Side-chain swaps in a minibinder against a glutathione S-transferase family protein

Target, a glutathione S-transferase family protein from Chitinibacteraceae: MIELIQVPFSHFCAKVRIALNEKGLPHRCLPVPGGWMDSVEYRVVNPLGRVPFLVDGDIRLGESQVINEYLEDRYPQPSLMPSDAAGRARVRWLCSLHDNYCAPQIFRIFFGLVKGQAPDAFADDWQAVLQALDLLEAQTDDAWLAGPAFSLADCTWVLSWMHAQGLSAMLNQPLDAETRYPRLLAWAARAESRPAVASVMTEAKAALAAM

Starting minibinder, 73 residues: AELYRQLHALLQDTKDEKGSITVEDARKVTVDFLKKNKPGIDNFDDAVDNPEAYKFLIAALMYVFWADADAQQ

Structure prediction before any mutation:
């Protein structure tokens, strides 16, 4: 049984859950031991204290992209990666763009707002998010982010795209997606219609309602 | 879960005519709620520093974030 230590609202956790769902892999989502990332209980399991964390038999892995590439290697069908080197490189590039240049900024903005910082404190962080989205938009010219087939790039970006729209409202900084991001807007509608994506969204909302 | 449902109802009632709620209003509603329901929570800083109270601030800001998504479904 695959087990995933995760937080339902985390976009890094979401990218793994979408990949698990797309591959039809039975799995159990577990809360963080001890109740939060800094707990002694969790640091025994994952000394870095970050989610997601995967357990699959003897395999114990952190880092969402490492986890997703493990899933591709271990459970290759259905594939979420193209077979050719250029296609695989493009998927990895887009995942790295997300993980290193977009998602950390989204995280900083949201939890800064939770802690009482004013929206205007995040102008630079917001510009970094927009720069990453601008790059993604410019490179998107097919049905899915990295090409004609749904891939790990799509798993990676869908919740952060949704998060950017929510942050736009919270910061009172219009995204103007119909003008600025028409390709991403069309892509997001397509991605959200997939059951694997929709179920992650539904579970996040259900978890919020049940808190 | 019952306390969260109560907070969710208060956030719903705080929405403006367009179905929007500001971060500032969500924080205020949440702190006022916590003052009534959690002894030792007298202000926003108390809520940030208390792990159980902090979860309600996260929930409130997630509510603001997801407001448009709920309307679209």
């Amino acid at each position: 049984m695959i087990e995933l230590i995760q937080v339902p609202f985390s976009h890094f956790c979401a990218k793994v859950r979408i990949a698990l769902n797309e591959k039809g892999l039975p799995h159990r989502c577990l809360p963080v031991p001890g109740g939060w990332m800094d707990s002694v209980e969790y640091r025994v399991v994952n000394p870095l204290g970050r989610v997601p964390f995967l357990v699959d038999g003897d395999i114990r892995l952190g880092e969402s992209q490492v986890i997703n590439e493990y899933l591709e290697d271990r459970y290759p069908q259905p594939s979420l990666m193209p077979s050719d080197a250029a296609g695989r490189a493009r998927v990895r590039w887009l995942c790295s763009l997300h993980d290193n240049y977009c998602a950390p900024q989204i995280f900083r903005i949201f939890f800064g707002l939770v802690k009482g910082q004013a929206p205007d404190a995040f102008a630079d962080d917001w510009q970094a998010v927009l720069q990453a989205l601008d790059l993604l938009e410019a490179q998107t010219d097919d049905a899915w982010l990295a090409g004609p087939a749904f891939s790990l790039a799509d798993c990676t970006w869908v919740l952060s795209w949704m998060h950017a729209q929510g942050l736009s409202a919270m910061l009172n900084q219009p995204l103007d997606a119909e003008t600025r991001y028409p390709r991403l807007l069309a892509w997001a509608a397509r991605a959200e219609s997939r059951p694997a994506v929709a179920s992650v969204m539904t579970e996040a909302k259900a978890a919020l309602a049940a808190m | 879960a019952e306390l969260y449902r109560q907070l969710h109802a208060l956030l719903q009632d705080t929405k403006d005519e367009k179905g929007s709620i500001t971060v500032e209003d969500a924080r205020k509603v949440t702190v006022d709620f916590l003052k009534k329901n959690k002894p030792g929570i007298d202000n926003f800083d108390d809520a940030v520093d208390n792990p159980e109270a902090y979860k309600f601030l996260i929930a409130a800001l997630m509510y603001v974030f997801w407001a448009d998504a709920d309307a679209q479904q």

The site is mostly helical. It includes a hydrophobic patch around target Phe110, Val114 and Met170, the loop residue Phe9, and a stretch from Ala204 to Met211. The binder meets it mainly through helix 4. All structures and binding outcomes here are computed predictions, not measurements.

Problem: Characterise the predicted binding outcome of M62W.

Solution: Greatly improved binding. Binder Met62, in helix 4, rests against target Phe9 and Phe110. Tryptophan keeps both contacts, reaches target His163 and Ala204, and hydrogen-bonds to the Ala204 backbone. Its large ring probably fills space left open in the starting interface. This mutant becomes the current lead.

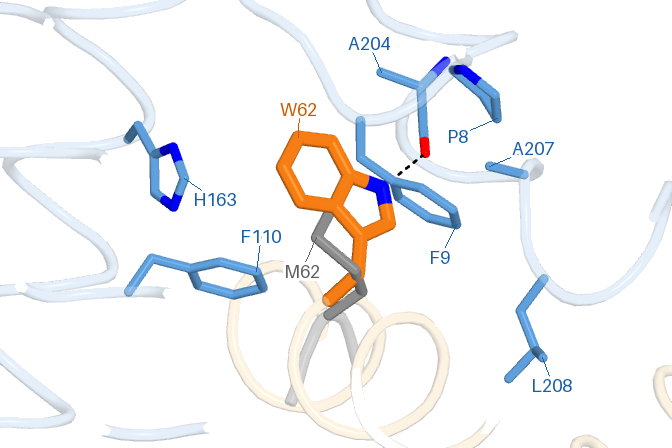
M62W, with the old side chain in gray, the new in orange, and target residues including Phe9, Phe110, His163 and Ala204 in blue. These views use one predicted model apiece and draw its polar contacts as dashes; the description keeps to bonds found in a majority of the models.

Problem: Relative to the current lead, would F65L/D68A be expected to raise or lower binding?

Solution: Raise it, most likely by a wide margin. In helix 4, binder Phe65 touches target His163, Gly166 and Met170, and leucine adds Phe110 and Leu167. Binder Asp68 lies against target Ala169, while alanine only grazes Gly166 and Ala169. Leucine may fit better than a flat ring, and losing a charge may suit this nonpolar surface, but neither swap is isolated. Both are carried forward.

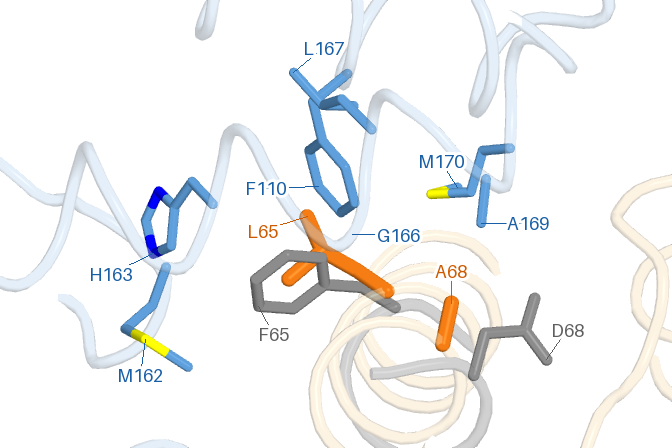
F65L/D68A beside target Phe110, His163, Gly166, Leu167, Ala169 and Met170.

Problem: Where is L61V/A69L predicted to stand relative to the current lead?

Solution: Behind it, so neither swap is kept. Binder Leu61 spans target Phe110, Leu113, Val114 and Met170, and the shorter valine loses Met170. Binder Leu69 presses on target Met162, Gln165 and Gly166, which alanine only brushes. Elsewhere some packing is gained, but binder Arg27 and Trp62 each lose a hydrogen bond. The reduced reach at position 61 is a plausible cause, though either swap could be responsible.

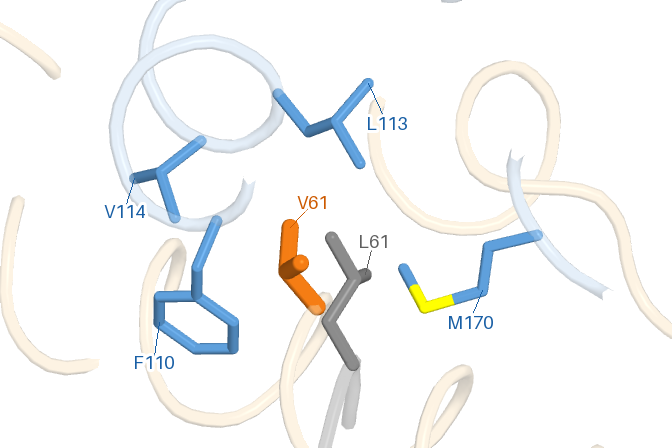
L61V with target Phe110, Leu113, Val114 and Met170.

Problem: Does W62M/D70E undermine what the current lead already does well?

Solution: No, it is predicted to keep pace. Binder Met62 gives up tryptophan's contacts with target Ala204 but holds Phe9, Phe110 and His163. Binder Glu70, negatively charged like aspartate, preserves the salt bridge to target Lys205 and adds some packing against it. The lead is unchanged.

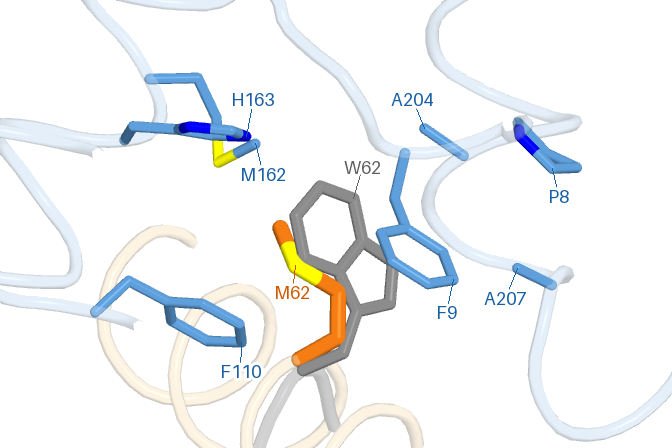
W62M among target Phe9, Phe110, Met162, His163 and Ala204.

Problem: Would W62M alone hurt how this binder sticks to the target?

Solution: No, the prediction shows no real effect. Binder Met62 retains target Phe9 and Phe110 while losing His163 and Ala204, hydrogen bond included. Tryptophan's large earlier advantage thus seems to depend on its neighbours, and perhaps binder Leu65 now supplies enough packing nearby. The lead keeps Trp62.

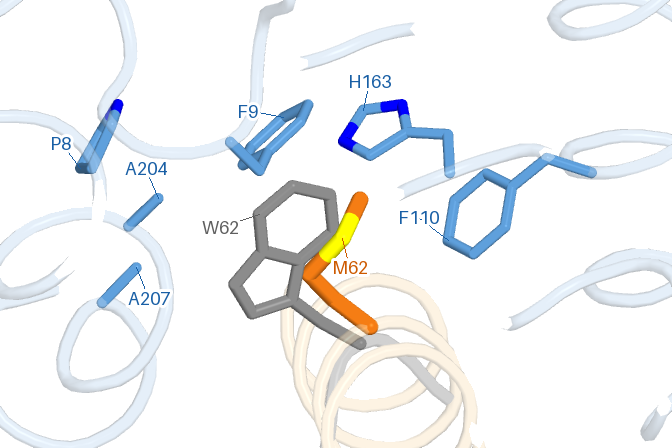
W62M near target Phe9, Phe110, His163 and Ala204.

Problem: What is the verdict on A1S/W62M?

Solution: Favourable: predicted binding improves. At the binder's N-terminus, Ala1 scarcely reaches target Met211, whereas Ser1 forms a backbone-to-backbone hydrogen bond with it. Binder Met62 trades target His163 and Ala204 for Leu208. Since W62M alone is neutral, the gain points to A1S, though any effect is probably indirect, because the new bond does not use serine's hydroxyl. This mutant becomes the current lead.

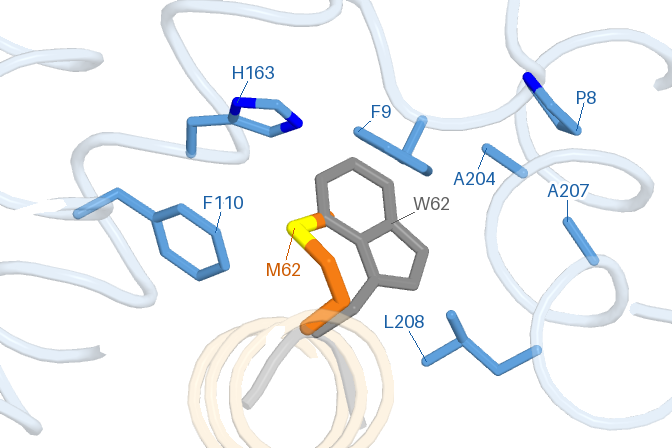
W62M with target Phe9, Phe110, His163, Ala204 and Leu208.

Problem: Characterise the expected binding outcome of A59S/D70E.

Solution: Severely impaired binding. In the lead, binder Ala59 sits lightly beside target Leu208 and Met211, and binder Asp70 pairs with target Lys205. The mutant cannot be placed reliably, so there are no new contacts to read. Because D70E is tolerated alongside W62M, suspicion falls on the serine. Both swaps are dropped.

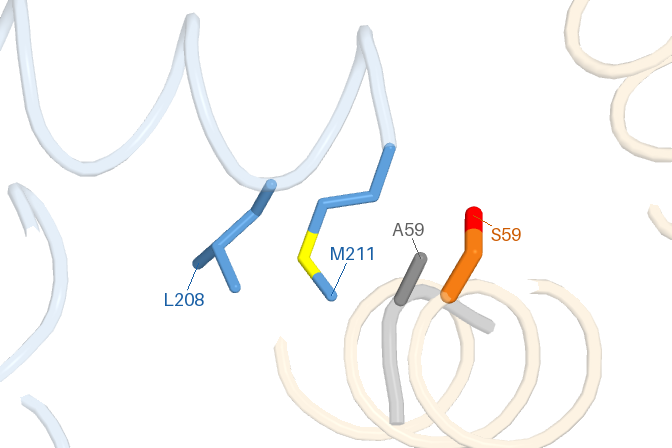
A59S beside target Leu208 and Met211.

Problem: Would Y63F be expected to raise or lower binding relative to the current lead?

Solution: Neither; it would likely leave binding unchanged. Binder Tyr63, in helix 4, skims target Leu208, and phenylalanine settles more firmly against it. The hydroxyl appears dispensable, and the closer contact brings no clear benefit. Tyr63 stays.

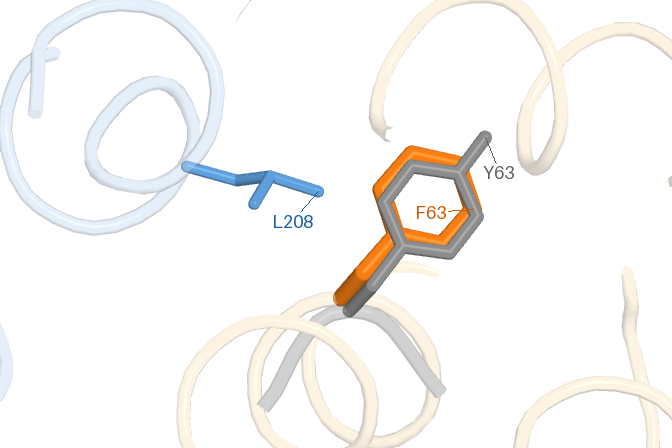
Y63F next to target Leu208.

Problem: Where does L61I/L65H stand against the current lead in modelled binding?

Solution: Behind it. Binder Ile61 keeps all of leucine's partners. Binder His65 hydrogen-bonds to the backbone and side chain of target His163 but loses target Phe110. The new bonds may not repay the cost of burying a polar ring in a hydrophobic patch, although isoleucine's different shape could also matter. Neither swap is kept.

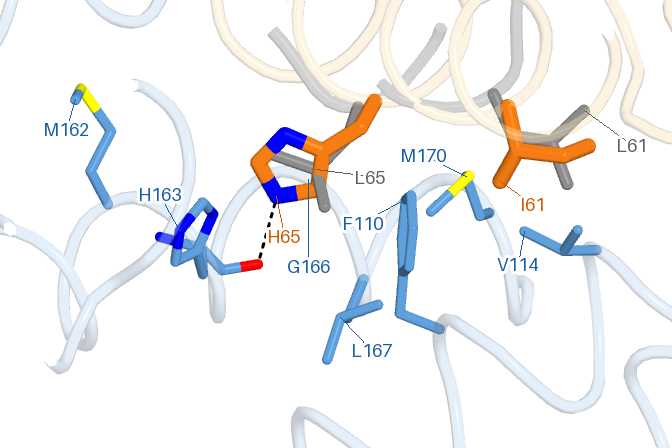
L61I/L65H among target Phe110, Val114, His163, Leu167 and Met170.

Problem: Does D70E/Q73M undermine the current lead's hold on the target?

Solution: No, it is expected to keep pace. Binder Glu70 again maintains the salt bridge with target Lys205, and the binder's last residue stays at the fringe near target Glu192, whether glutamine or methionine. The hydrogen bond from binder Ser1 to target Met211 disappears without a net cost, so that bond may not fully explain serine's benefit. The lead stands.

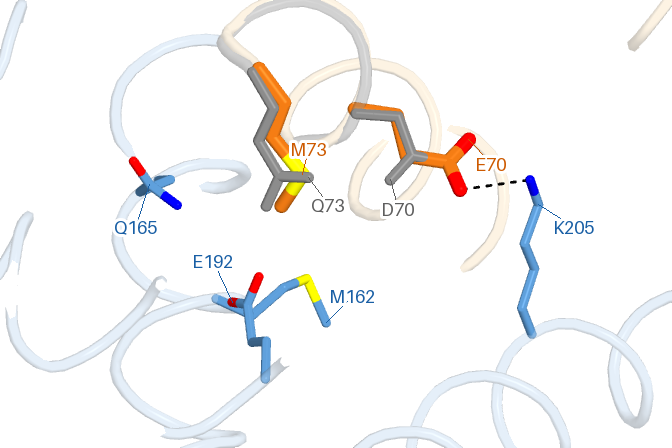
D70E/Q73M with target Met162, Gln165, Glu192 and Lys205.

Problem: Would L57W/M62T hurt how this binder sticks?

Solution: Yes, it is predicted to hurt badly. In the lead, binder Leu57 just reaches target Val114, and binder Met62 covers target Phe9, Phe110 and Leu208. The mutant has no dependable bound arrangement and is set aside. Tryptophan may crowd position 57, or the short, polar threonine may leave the target's rings uncovered, but the two effects cannot be separated.

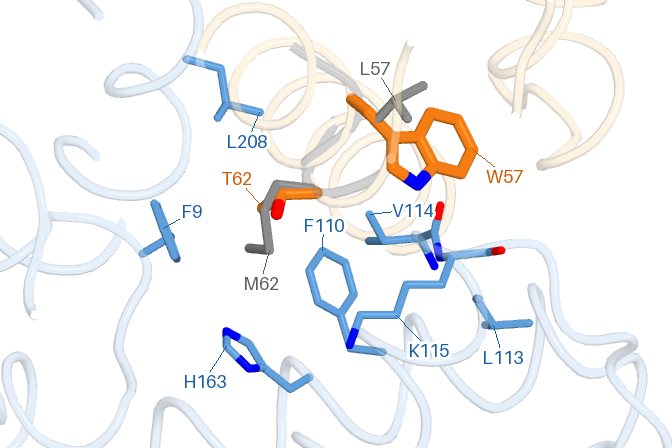
L57W/M62T laid onto the earlier design's pose, with target Phe9, Phe110, Val114 and Leu208.

Problem: What is the verdict on L57Y/L65M?

Solution: Unfavourable, with much weaker predicted binding. Binder Leu57 has little contact to lose, while binder Leu65 nestles among target Phe110, His163, Leu167 and Met170. No trustworthy complex emerges for the mutant. Again an aromatic residue at position 57 accompanies a collapse, suggesting limited room, but methionine at 65 may share the blame. The lead is unchanged.

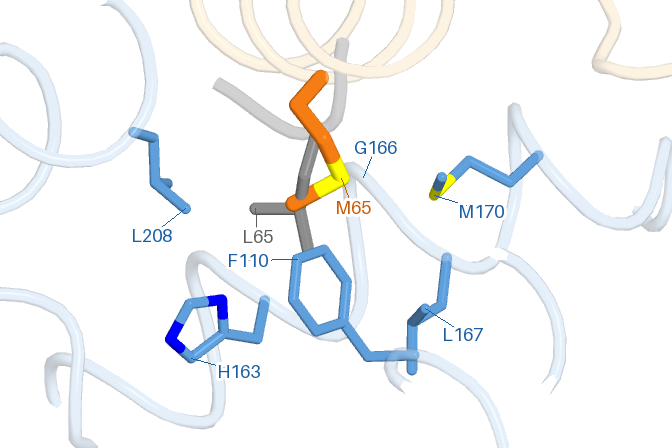
L65M among target Phe110, His163, Gly166, Leu167 and Met170.

Problem: Characterise the computed binding outcome of A59S alone.

Solution: Severely impaired binding. Binder Ala59 only brushes target Leu208 and Met211, yet with serine the binder's placement becomes uncertain. This swap is therefore enough to account for the A59S/D70E result. Such light contacts do not explain so large a loss. A hydroxyl may be unwelcome beside nonpolar side chains, or serine may weaken helix 4. Ala59 stays.

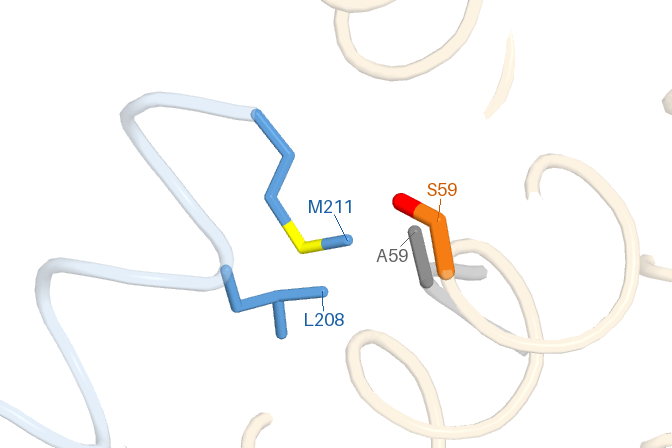
A59S facing target Leu208 and Met211.

Problem: Relative to the current lead, would Y4M/R27I be expected to raise or lower binding?

Solution: Lower it sharply, most likely. Binder Tyr4, in helix 1, leans on target Met211, and binder Arg27, in helix 2, hydrogen-bonds to the backbone of target Leu113, which isoleucine's side chain cannot do. Neither replacement holds a lasting contact. The binder shifts, also losing hydrogen bonds to target Gly35 and Met211. One or both original residues probably steady its orientation, and both are retained.

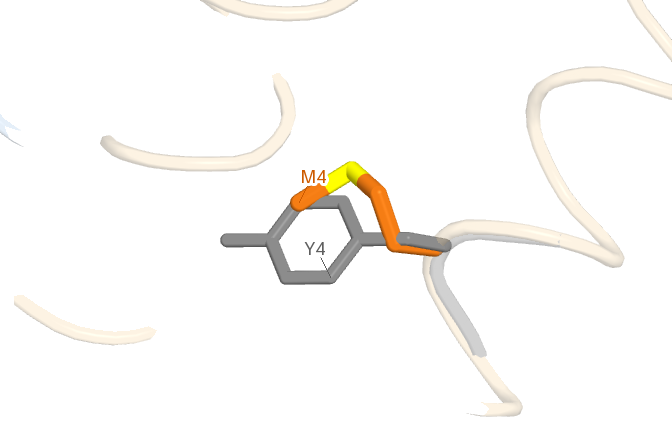
Y4M with the old binder laid onto the new pose and no target residue close enough to draw.

Problem: Where is M62F/L65I predicted to stand relative to the current lead?

Solution: Behind it. Binder Phe62 keeps target Phe9 and Phe110 and exchanges Leu208 for His163. Binder Ile65, which branches closer to the backbone than leucine, loses target Phe110. That contact is also missing with phenylalanine or histidine at 65, making it a reasonable suspect. The mutant is not carried forward.

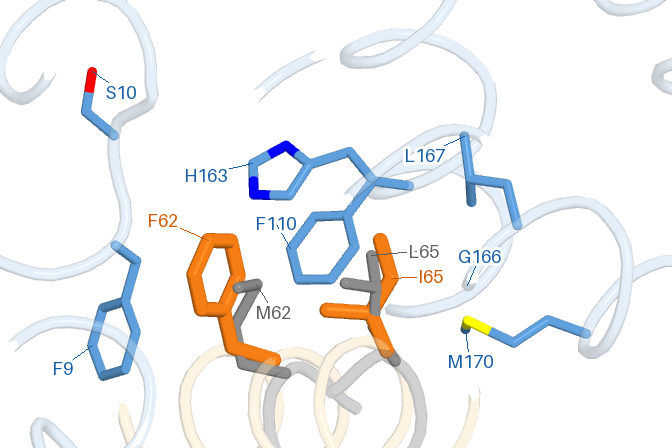
M62F/L65I with target Phe9, Phe110, His163, Leu167 and Met170.

Problem: Does M62F alone undermine what the current lead does well?

Solution: No, its predicted binding keeps pace, and the lead stays. Binder Phe62 holds target Phe9 and trades Phe110 and Leu208 for Pro8 and Ala204, apparently an even exchange of hydrophobic contacts. The loss with M62F/L65I therefore points to isoleucine, at least in that pairing.

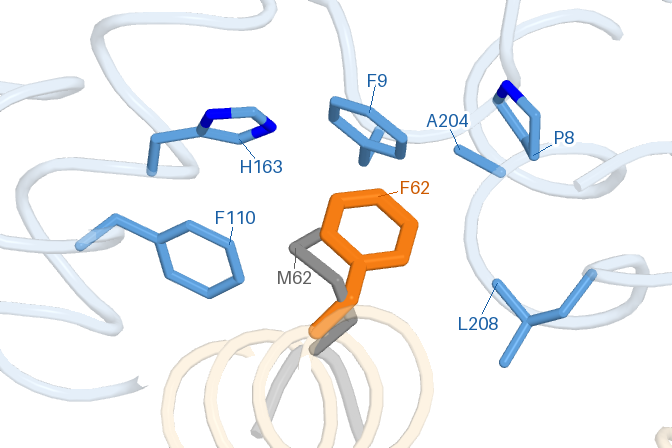
M62F near target Pro8, Phe9, Phe110, Ala204 and Leu208.

The best design overall carries A1S/F65L/D68A and is predicted to bind far better than the start, with a confidently modelled interface.

Final design: SELYRQLHALLQDTKDEKGSITVEDARKVTVDFLKKNKPGIDNFDDAVDNPEAYKFLIAALMYVLWAAADAQQ

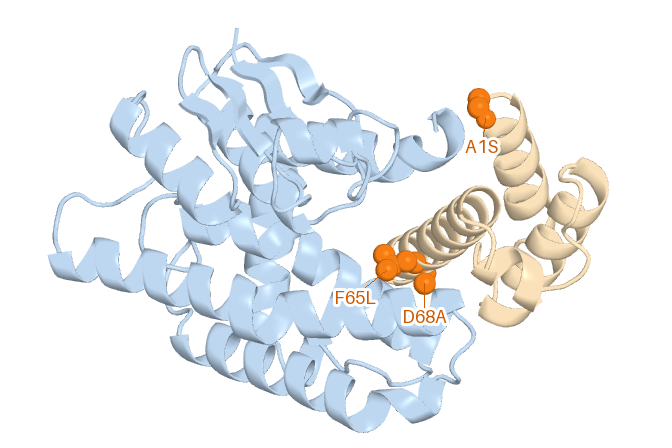
The final complex, with the target pale blue, the binder pale orange and the A1S/F65L/D68A side chains as orange spheres.

The predictions favour a binder whose helix 4 presents a closely fitted hydrophobic face. Leucine is preferred at binder positions 61 and 65, where each reaches both target Phe110 and Met170, although that evidence comes from paired swaps. Once binder Leu65 and Ala68 are present, position 62 accepts several large hydrophobic side chains against target Phe9: methionine, tryptophan or phenylalanine.

Around this core, the favoured binder has serine at position 1, keeps Tyr4 and Arg27, and offers target Lys205 either acidic residue at position 70. Binder positions 63 and 73 show some latitude. The clearest swap to avoid is serine for binder Ala59. Paired swaps also argue against aromatic residues at binder position 57, valine at 61, threonine at 62, and histidine, isoleucine or methionine at 65.